Engineer: This site on an H-type lectin domain-containing protein from Roseobacteraceae mixes greasy side chains with glutamines and exposed backbone, so a binder has to cover nonpolar surface while satisfying the polar groups beside it.

The target sequence is: MRNTTFRSQRTGVAQGDVEVFSEFDSGGSMWTGSGGRERRLNVRFDHPFRAIPAVQVTASLMDMHQDTAHRSELVAENISETGFDVVFRTWSDSRVARVRAAWMAIGDLPFEDDWDVE

The starting nanobody is: QVQLVESGGGLVQAGGSLRLSCAASGSISSIIVMGWYRQAPGKERELVAAIFLLQGNPYYADSVKGRFTISRDNAKNTVYLQMNSLKPEDTAVYYCAAIEGLEVKIYWGQGTQVTVSS

How do they meet?

Analyst: Every structure and outcome here reflects a computed view of the interface, not a laboratory measurement. Numbering runs sequentially along each chain, without an antibody scheme.

The binder's CDR2 lies along target Pro53 to Val57 and, with CDR1 and the framework, covers target Met104, Ile106 and Gly107. CDR3 meets target Phe6, Thr11, Val13 and Gln15. Both chains have an Ile106.

Engineer: The first round changes binder asparagine 57 to serine in CDR2 and isoleucine 106 to tyrosine in CDR3. What happens?

Analyst: Predicted binding is greatly reduced. Asn57 hydrogen-bonds to the backbone of target Val55, and binder Ile106 rests against target Thr11. The variant has no reliable placement, so its contacts are unknown, and this round cannot separate the two mutations.

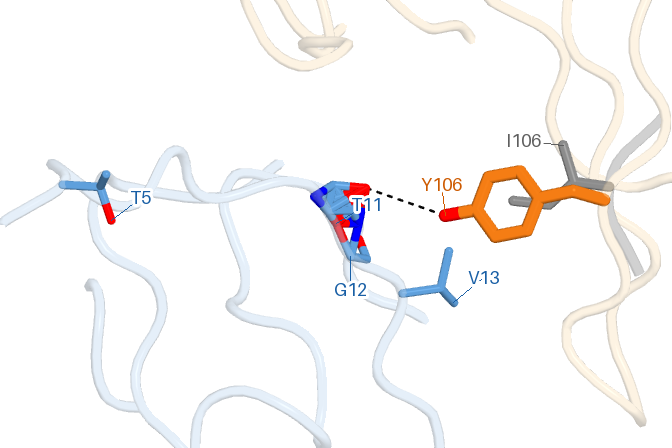
Binder isoleucine 106 to tyrosine near target Thr11 and Val13, with the old side chain gray, the new one orange and target residues blue. Each close-up shows one of several predicted models, with close polar atoms joined by dashes; only those that persist from model to model count as bonds in the text.

Engineer: What about leucine 54 to threonine, in CDR2?

Analyst: That is a better predicted binder, and it becomes the best design so far. Leucine only leans against target Gln56, whereas threonine hydrogen-bonds to it. A smaller, polar side chain plausibly makes a more suitable neighbour for the glutamine's amide.

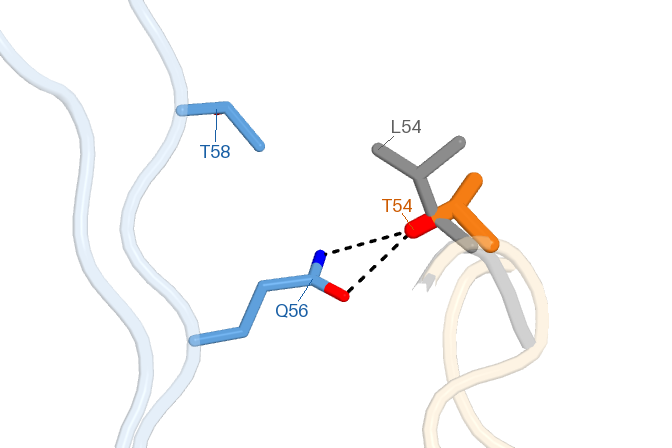
Binder leucine 54 to threonine, with target Gln56 and Thr58.

Engineer: With Thr54 carried forward, how does phenylalanine 52 to isoleucine fare in the same loop?

Analyst: Predicted affinity is far lower. The phenylalanine ring spans target Ala54, Val55, Gln56, Met104 and Ile106. Isoleucine is also hydrophobic, but probably cannot cover that patch as a broad, flat ring does. Where the variant would sit is uncertain.

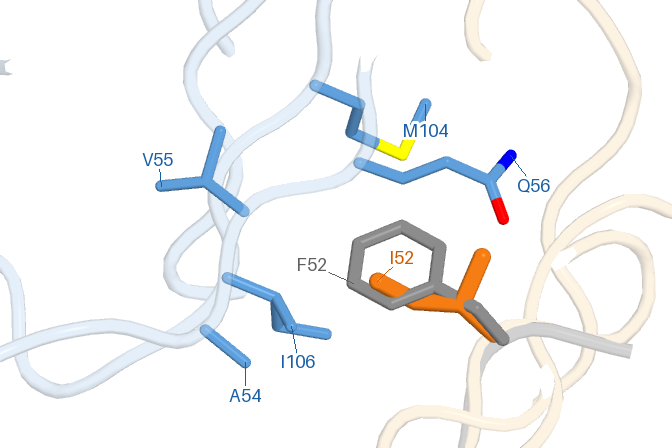
Binder phenylalanine 52 to isoleucine, overlaid on the earlier pose, with target Ala54, Gln56, Met104 and Ile106.

Engineer: And lysine 105 to valine, in CDR3?

Analyst: It is a much poorer predicted binder. Lys105 has no consistent partner on the target, yet the valine variant cannot be placed with confidence. The contacts do not explain this, though an effect on loop shape is possible.

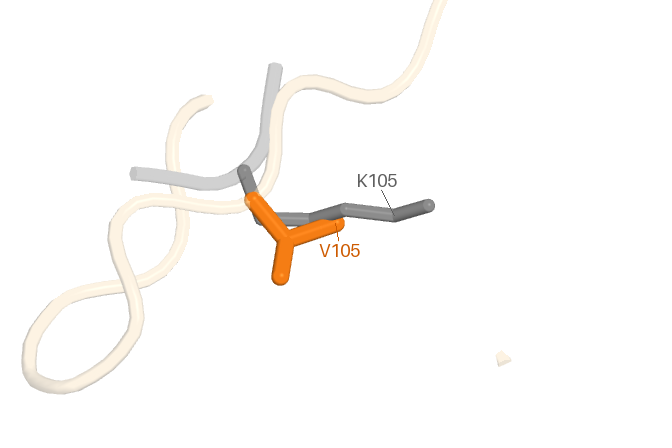
Binder lysine 105 to valine, with no target residue close enough to draw.

Engineer: Back in CDR2, what does glutamine 55 to threonine do?

Analyst: It sharply reduces predicted binding. Binder Gln55 lies against target Gln56 and hydrogen-bonds to the backbone of target Val57. The variant's docking is unresolved, but threonine may simply be too short to do the same.

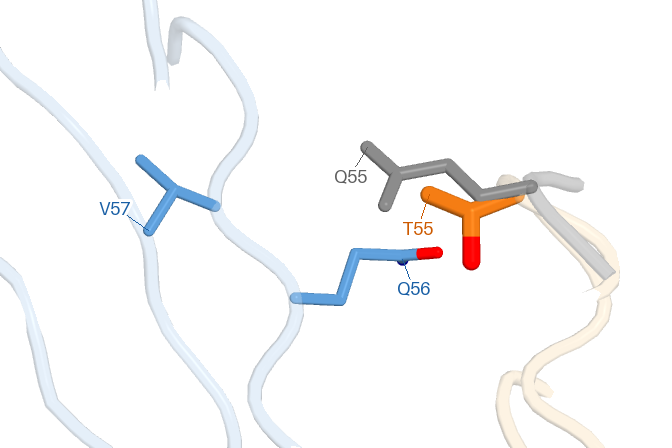
Binder glutamine 55 to threonine, overlaid on the earlier pose, with target Gln56 and Val57.

Engineer: How about tyrosine 59 to phenylalanine, also in CDR2?

Analyst: Predicted affinity is much lower, and no dependable complex emerges. Tyr59 sits against target Pro53 and Gly107, both in loops. Only the hydroxyl is removed, which suggests that it matters, although no modelled hydrogen bond explains why.

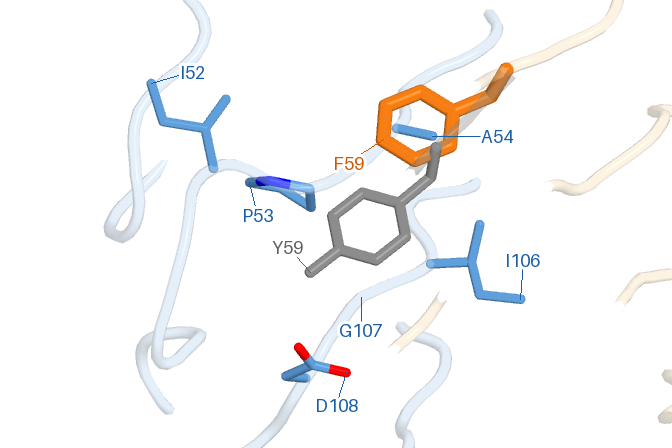
Binder tyrosine 59 to phenylalanine, with target Pro53, Gly107 and Asp108.

Engineer: The next round pairs valine 104 to threonine with isoleucine 106 to glutamine in the binder's CDR3. What is the result?

Analyst: The pair gives a far poorer predicted binder. In the best design so far, Val104 touches target Phe6 and Ser8, while binder Ile106 meets target Thr11. Both replacements add polarity where hydrocarbon meets the target, and burying polar groups without partners is costly. That is a possible cause, but the variant has no trustworthy pose and neither mutation is isolated.

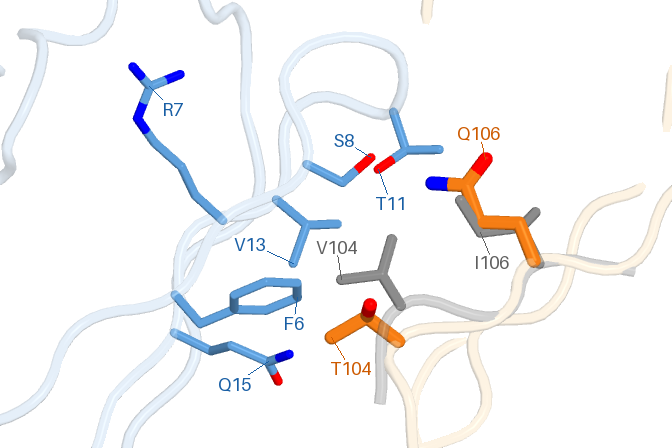
Binder valine 104 to threonine and isoleucine 106 to glutamine, overlaid on the earlier pose, with target Phe6, Ser8, Thr11 and Val13.

Engineer: What comes of binder threonine 54 to leucine together with isoleucine 106 to threonine?

Analyst: Predicted binding is strongly reduced, leaving the binder's position in doubt. Restoring leucine gives up the hydrogen bond to target Gln56 and undoes the earlier gain. Threonine at binder position 106 offers less nonpolar surface to target Thr11, which may add to the loss.

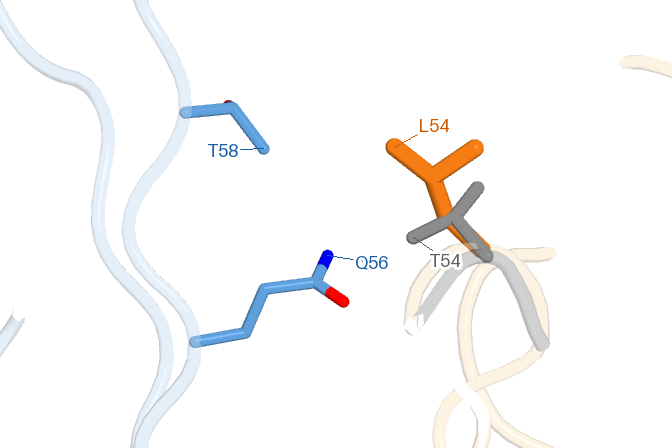
Binder threonine 54 to leucine, overlaid on the earlier pose, with target Gln56 and Thr58.

Engineer: And isoleucine 99 to phenylalanine, in CDR3?

Analyst: Predicted affinity is lower, though the drop is smaller than the preceding ones. Ile99 only grazes target Val13 and Ile106, while phenylalanine presses against both. More contact is therefore no guarantee of improvement, and the ring's bulk may carry a cost that these contacts do not show.

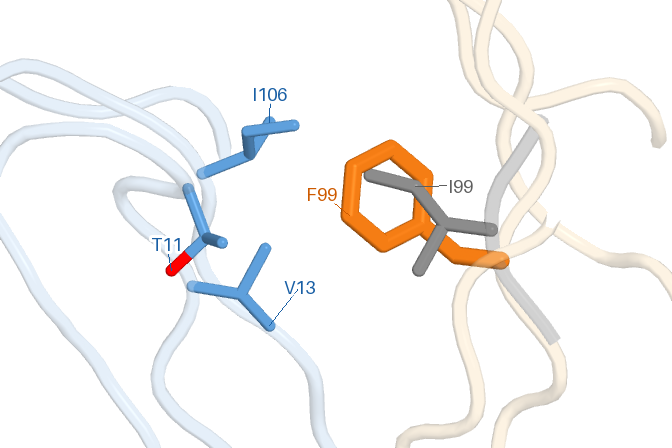
Binder isoleucine 99 to phenylalanine, with target Thr11, Val13 and Ile106.

Engineer: What follows from proline 58 to phenylalanine, in CDR2?

Analyst: A much poorer predicted binder results, with no settled placement. Pro58 merely brushes target Ala54, so lost contact explains little. Proline restricts the backbone and may help position its neighbours, binder Asn57 and Tyr59.

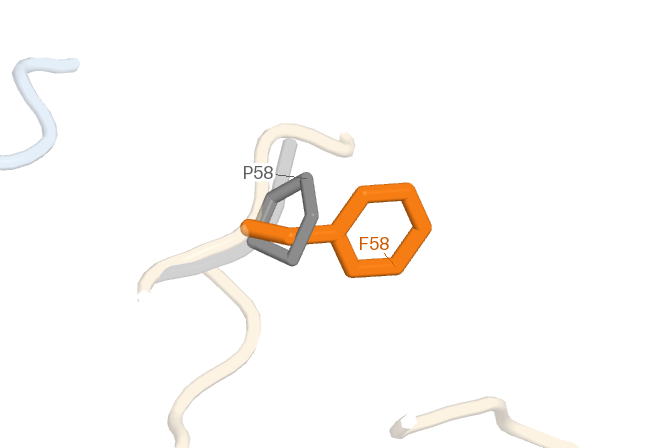
Binder proline 58 to phenylalanine, overlaid on the earlier pose, with no target residue close enough to draw.

Engineer: How does asparagine 57 to serine do on its own?

Analyst: Predicted binding is again greatly reduced, so this mutation is damaging even without its first-round partner. Serine can form hydrogen bonds, but it is shorter than asparagine and probably misses the backbone of target Val55. The variant's geometry is too uncertain to confirm that.

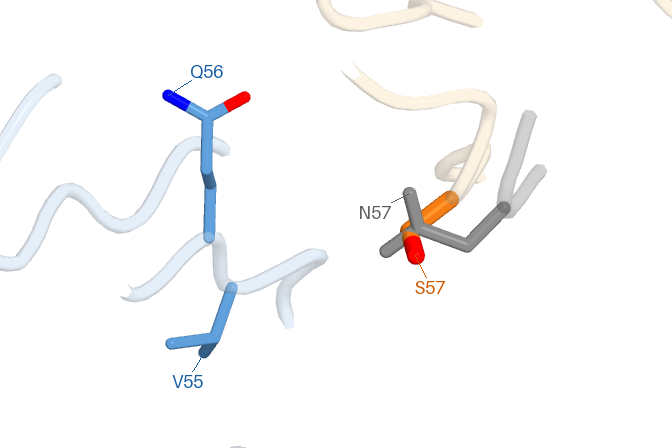
Binder asparagine 57 to serine, with target Val55 and Gln56.

Engineer: In CDR1, what about isoleucine 32 to proline with valine 33 to serine?

Analyst: Together they make predicted affinity far lower. Ile32 rests on target Met104, and Val33 lightly touches target Met104 and Ile106. Proline could distort the loop, and serine could thin the hydrophobic cover. With no reliable complex and two simultaneous mutations, neither can be singled out.

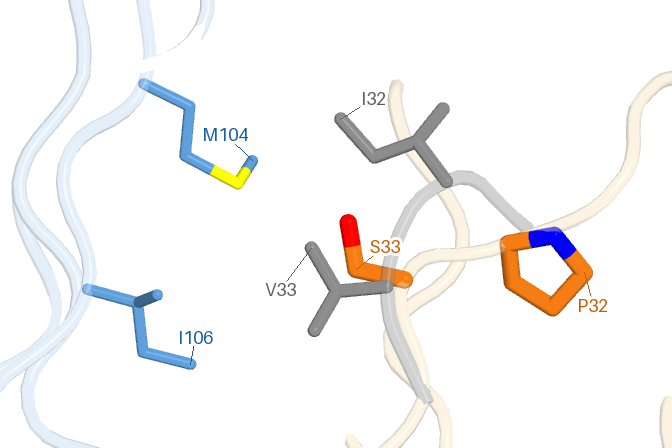
Binder isoleucine 32 to proline and valine 33 to serine, overlaid on the earlier pose, with target Met104 and Ile106.

Engineer: And isoleucine 99 to valine with isoleucine 106 to proline, in the binder's CDR3?

Analyst: This is a far poorer predicted binder, and its docking is unclear. Valine shortens a side chain that scarcely reaches target Val13 and Ile106. Proline replaces the side chain lying on target Thr11 and removes a backbone hydrogen-bond donor. Either mutation could contribute.

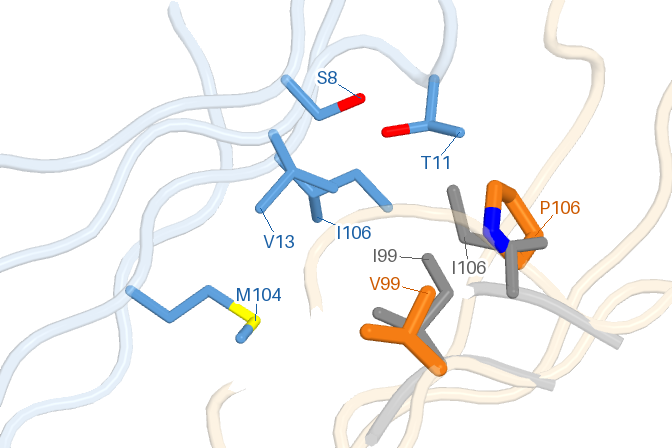
Binder isoleucine 99 to valine and isoleucine 106 to proline, overlaid on the earlier pose, with target Thr11, Val13 and Ile106.

Engineer: What does tyrosine 59 to arginine give?

Analyst: It gives much lower predicted affinity and no convincing pose. A flexible, charged chain replaces the ring against target Pro53 and Gly107. Since phenylalanine also fares badly, this position seems to favor the ring and hydroxyl together.

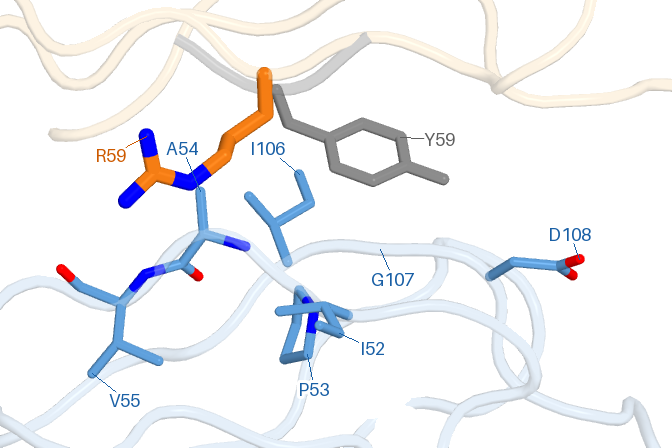
Binder tyrosine 59 to arginine, overlaid on the earlier pose, with target Pro53, Gly107 and Asp108.

Engineer: How about isoleucine 32 to tyrosine in CDR1, with glycine 101 to arginine in CDR3?

Analyst: Predicted binding is heavily reduced. Ile32 contacts target Met104, and the backbone of Gly101 hydrogen-bonds to target Gln15 in the best design so far. Both replacements are larger, so crowding at either spot is plausible, but the variant cannot be positioned well enough to tell.

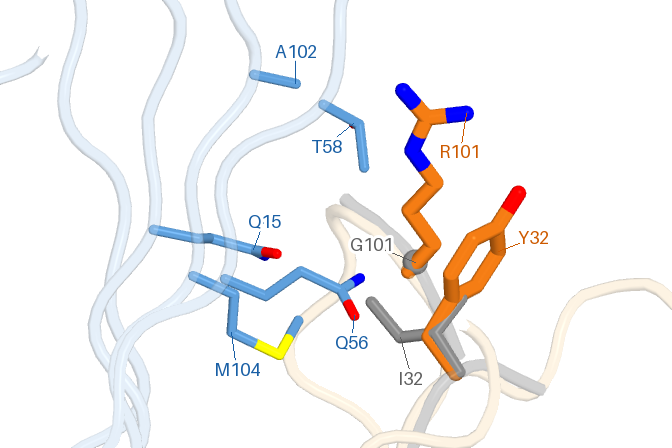
Binder isoleucine 32 to tyrosine and glycine 101 to arginine, overlaid on the earlier pose, with target Gln15 and Met104.

Engineer: What about threonine 54 to asparagine in CDR2, with leucine 102 to threonine in CDR3?

Analyst: Predicted affinity is higher, and both mutations enter the best design so far. The contacts do not account for it. Asn54 only skims target Gln56, losing threonine's hydrogen bond, and Thr102 has no persistent contact where the Leu102 backbone bonds to target Gln15.

Replacing an exposed leucine with a polar residue might help, but neither mutation can take the credit alone. The hydrogen bond at position 54 is evidently dispensable in this combination.

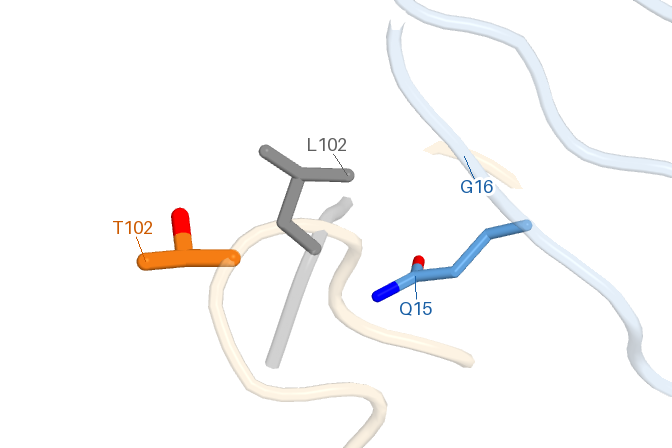
Binder leucine 102 to threonine, with target Gln15 and Gly16.

Engineer: On that background, how does glutamate 103 to proline fare in CDR3?

Analyst: Predicted binding is improved, and the proline is kept. Glu103 has no lasting target contact, and Pro103 just brushes target Gln15. Nearby, however, binder Ile99 now settles against target Val13, and the Thr102 backbone hydrogen-bonds to target Gln15. Proline may hold the loop in a shape that favors these contacts, though removing the charge could also matter.

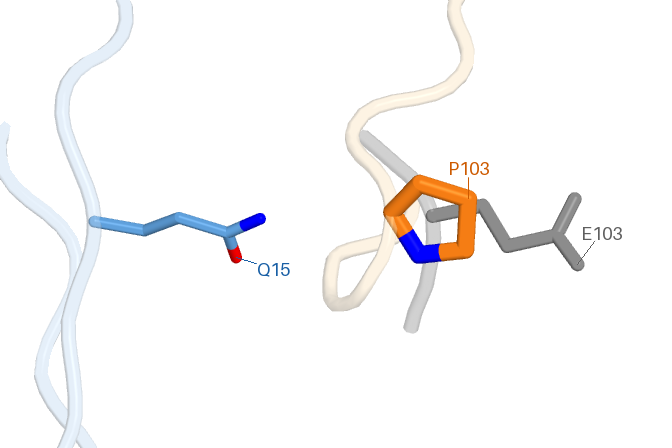
Binder glutamate 103 to proline, with target Gln15.

Engineer: Which design is best overall?

Analyst: It is the one that changes the start by leucine 54 to asparagine, leucine 102 to threonine and glutamate 103 to proline. It is a far better predicted binder than the starting nanobody, with a confidently modelled interface.

Its sequence is: QVQLVESGGGLVQAGGSLRLSCAASGSISSIIVMGWYRQAPGKERELVAAIFLNQGNPYYADSVKGRFTISRDNAKNTVYLQMNSLKPEDTAVYYCAAIEGTPVKIYWGQGTQVTVSS

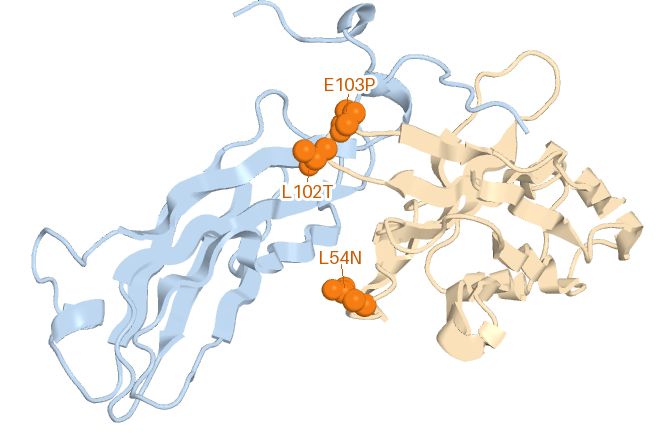
The whole final complex, with the target pale blue, the binder pale orange and the side chains that differ from the start as orange spheres.

Engineer: So what does this target want from a binder?

Analyst: In CDR2, the predictions favor an aromatic Phe52 over the patch around target Met104 and Ile106, the amide of Asn57 reaching the backbone of target Val55, and Tyr59 against target Pro53 and Gly107. They also favor the long Gln55 and a small polar residue at 54, both beside target Gln56.

Elsewhere they favor aliphatic side chains: binder Ile32 on target Met104, binder Ile99 and Val104 on target Val13, and binder Ile106 on target Thr11. The evidence for positions 32, 104 and 106 comes only from paired mutations. Pro103 appears to help CDR3 present its backbone to target Gln15. Binder Tyr37, Glu44, Leu47 and Ala50 also make contact, but no round tests them.

The predictions argue against shortening the amide side chains at binder positions 55 and 57, replacing Phe52 or Tyr59, or putting a bulky ring at 99. They also disfavor treating residues with little contact as free to change, since replacing Pro58 with phenylalanine or Lys105 with valine greatly reduces predicted binding.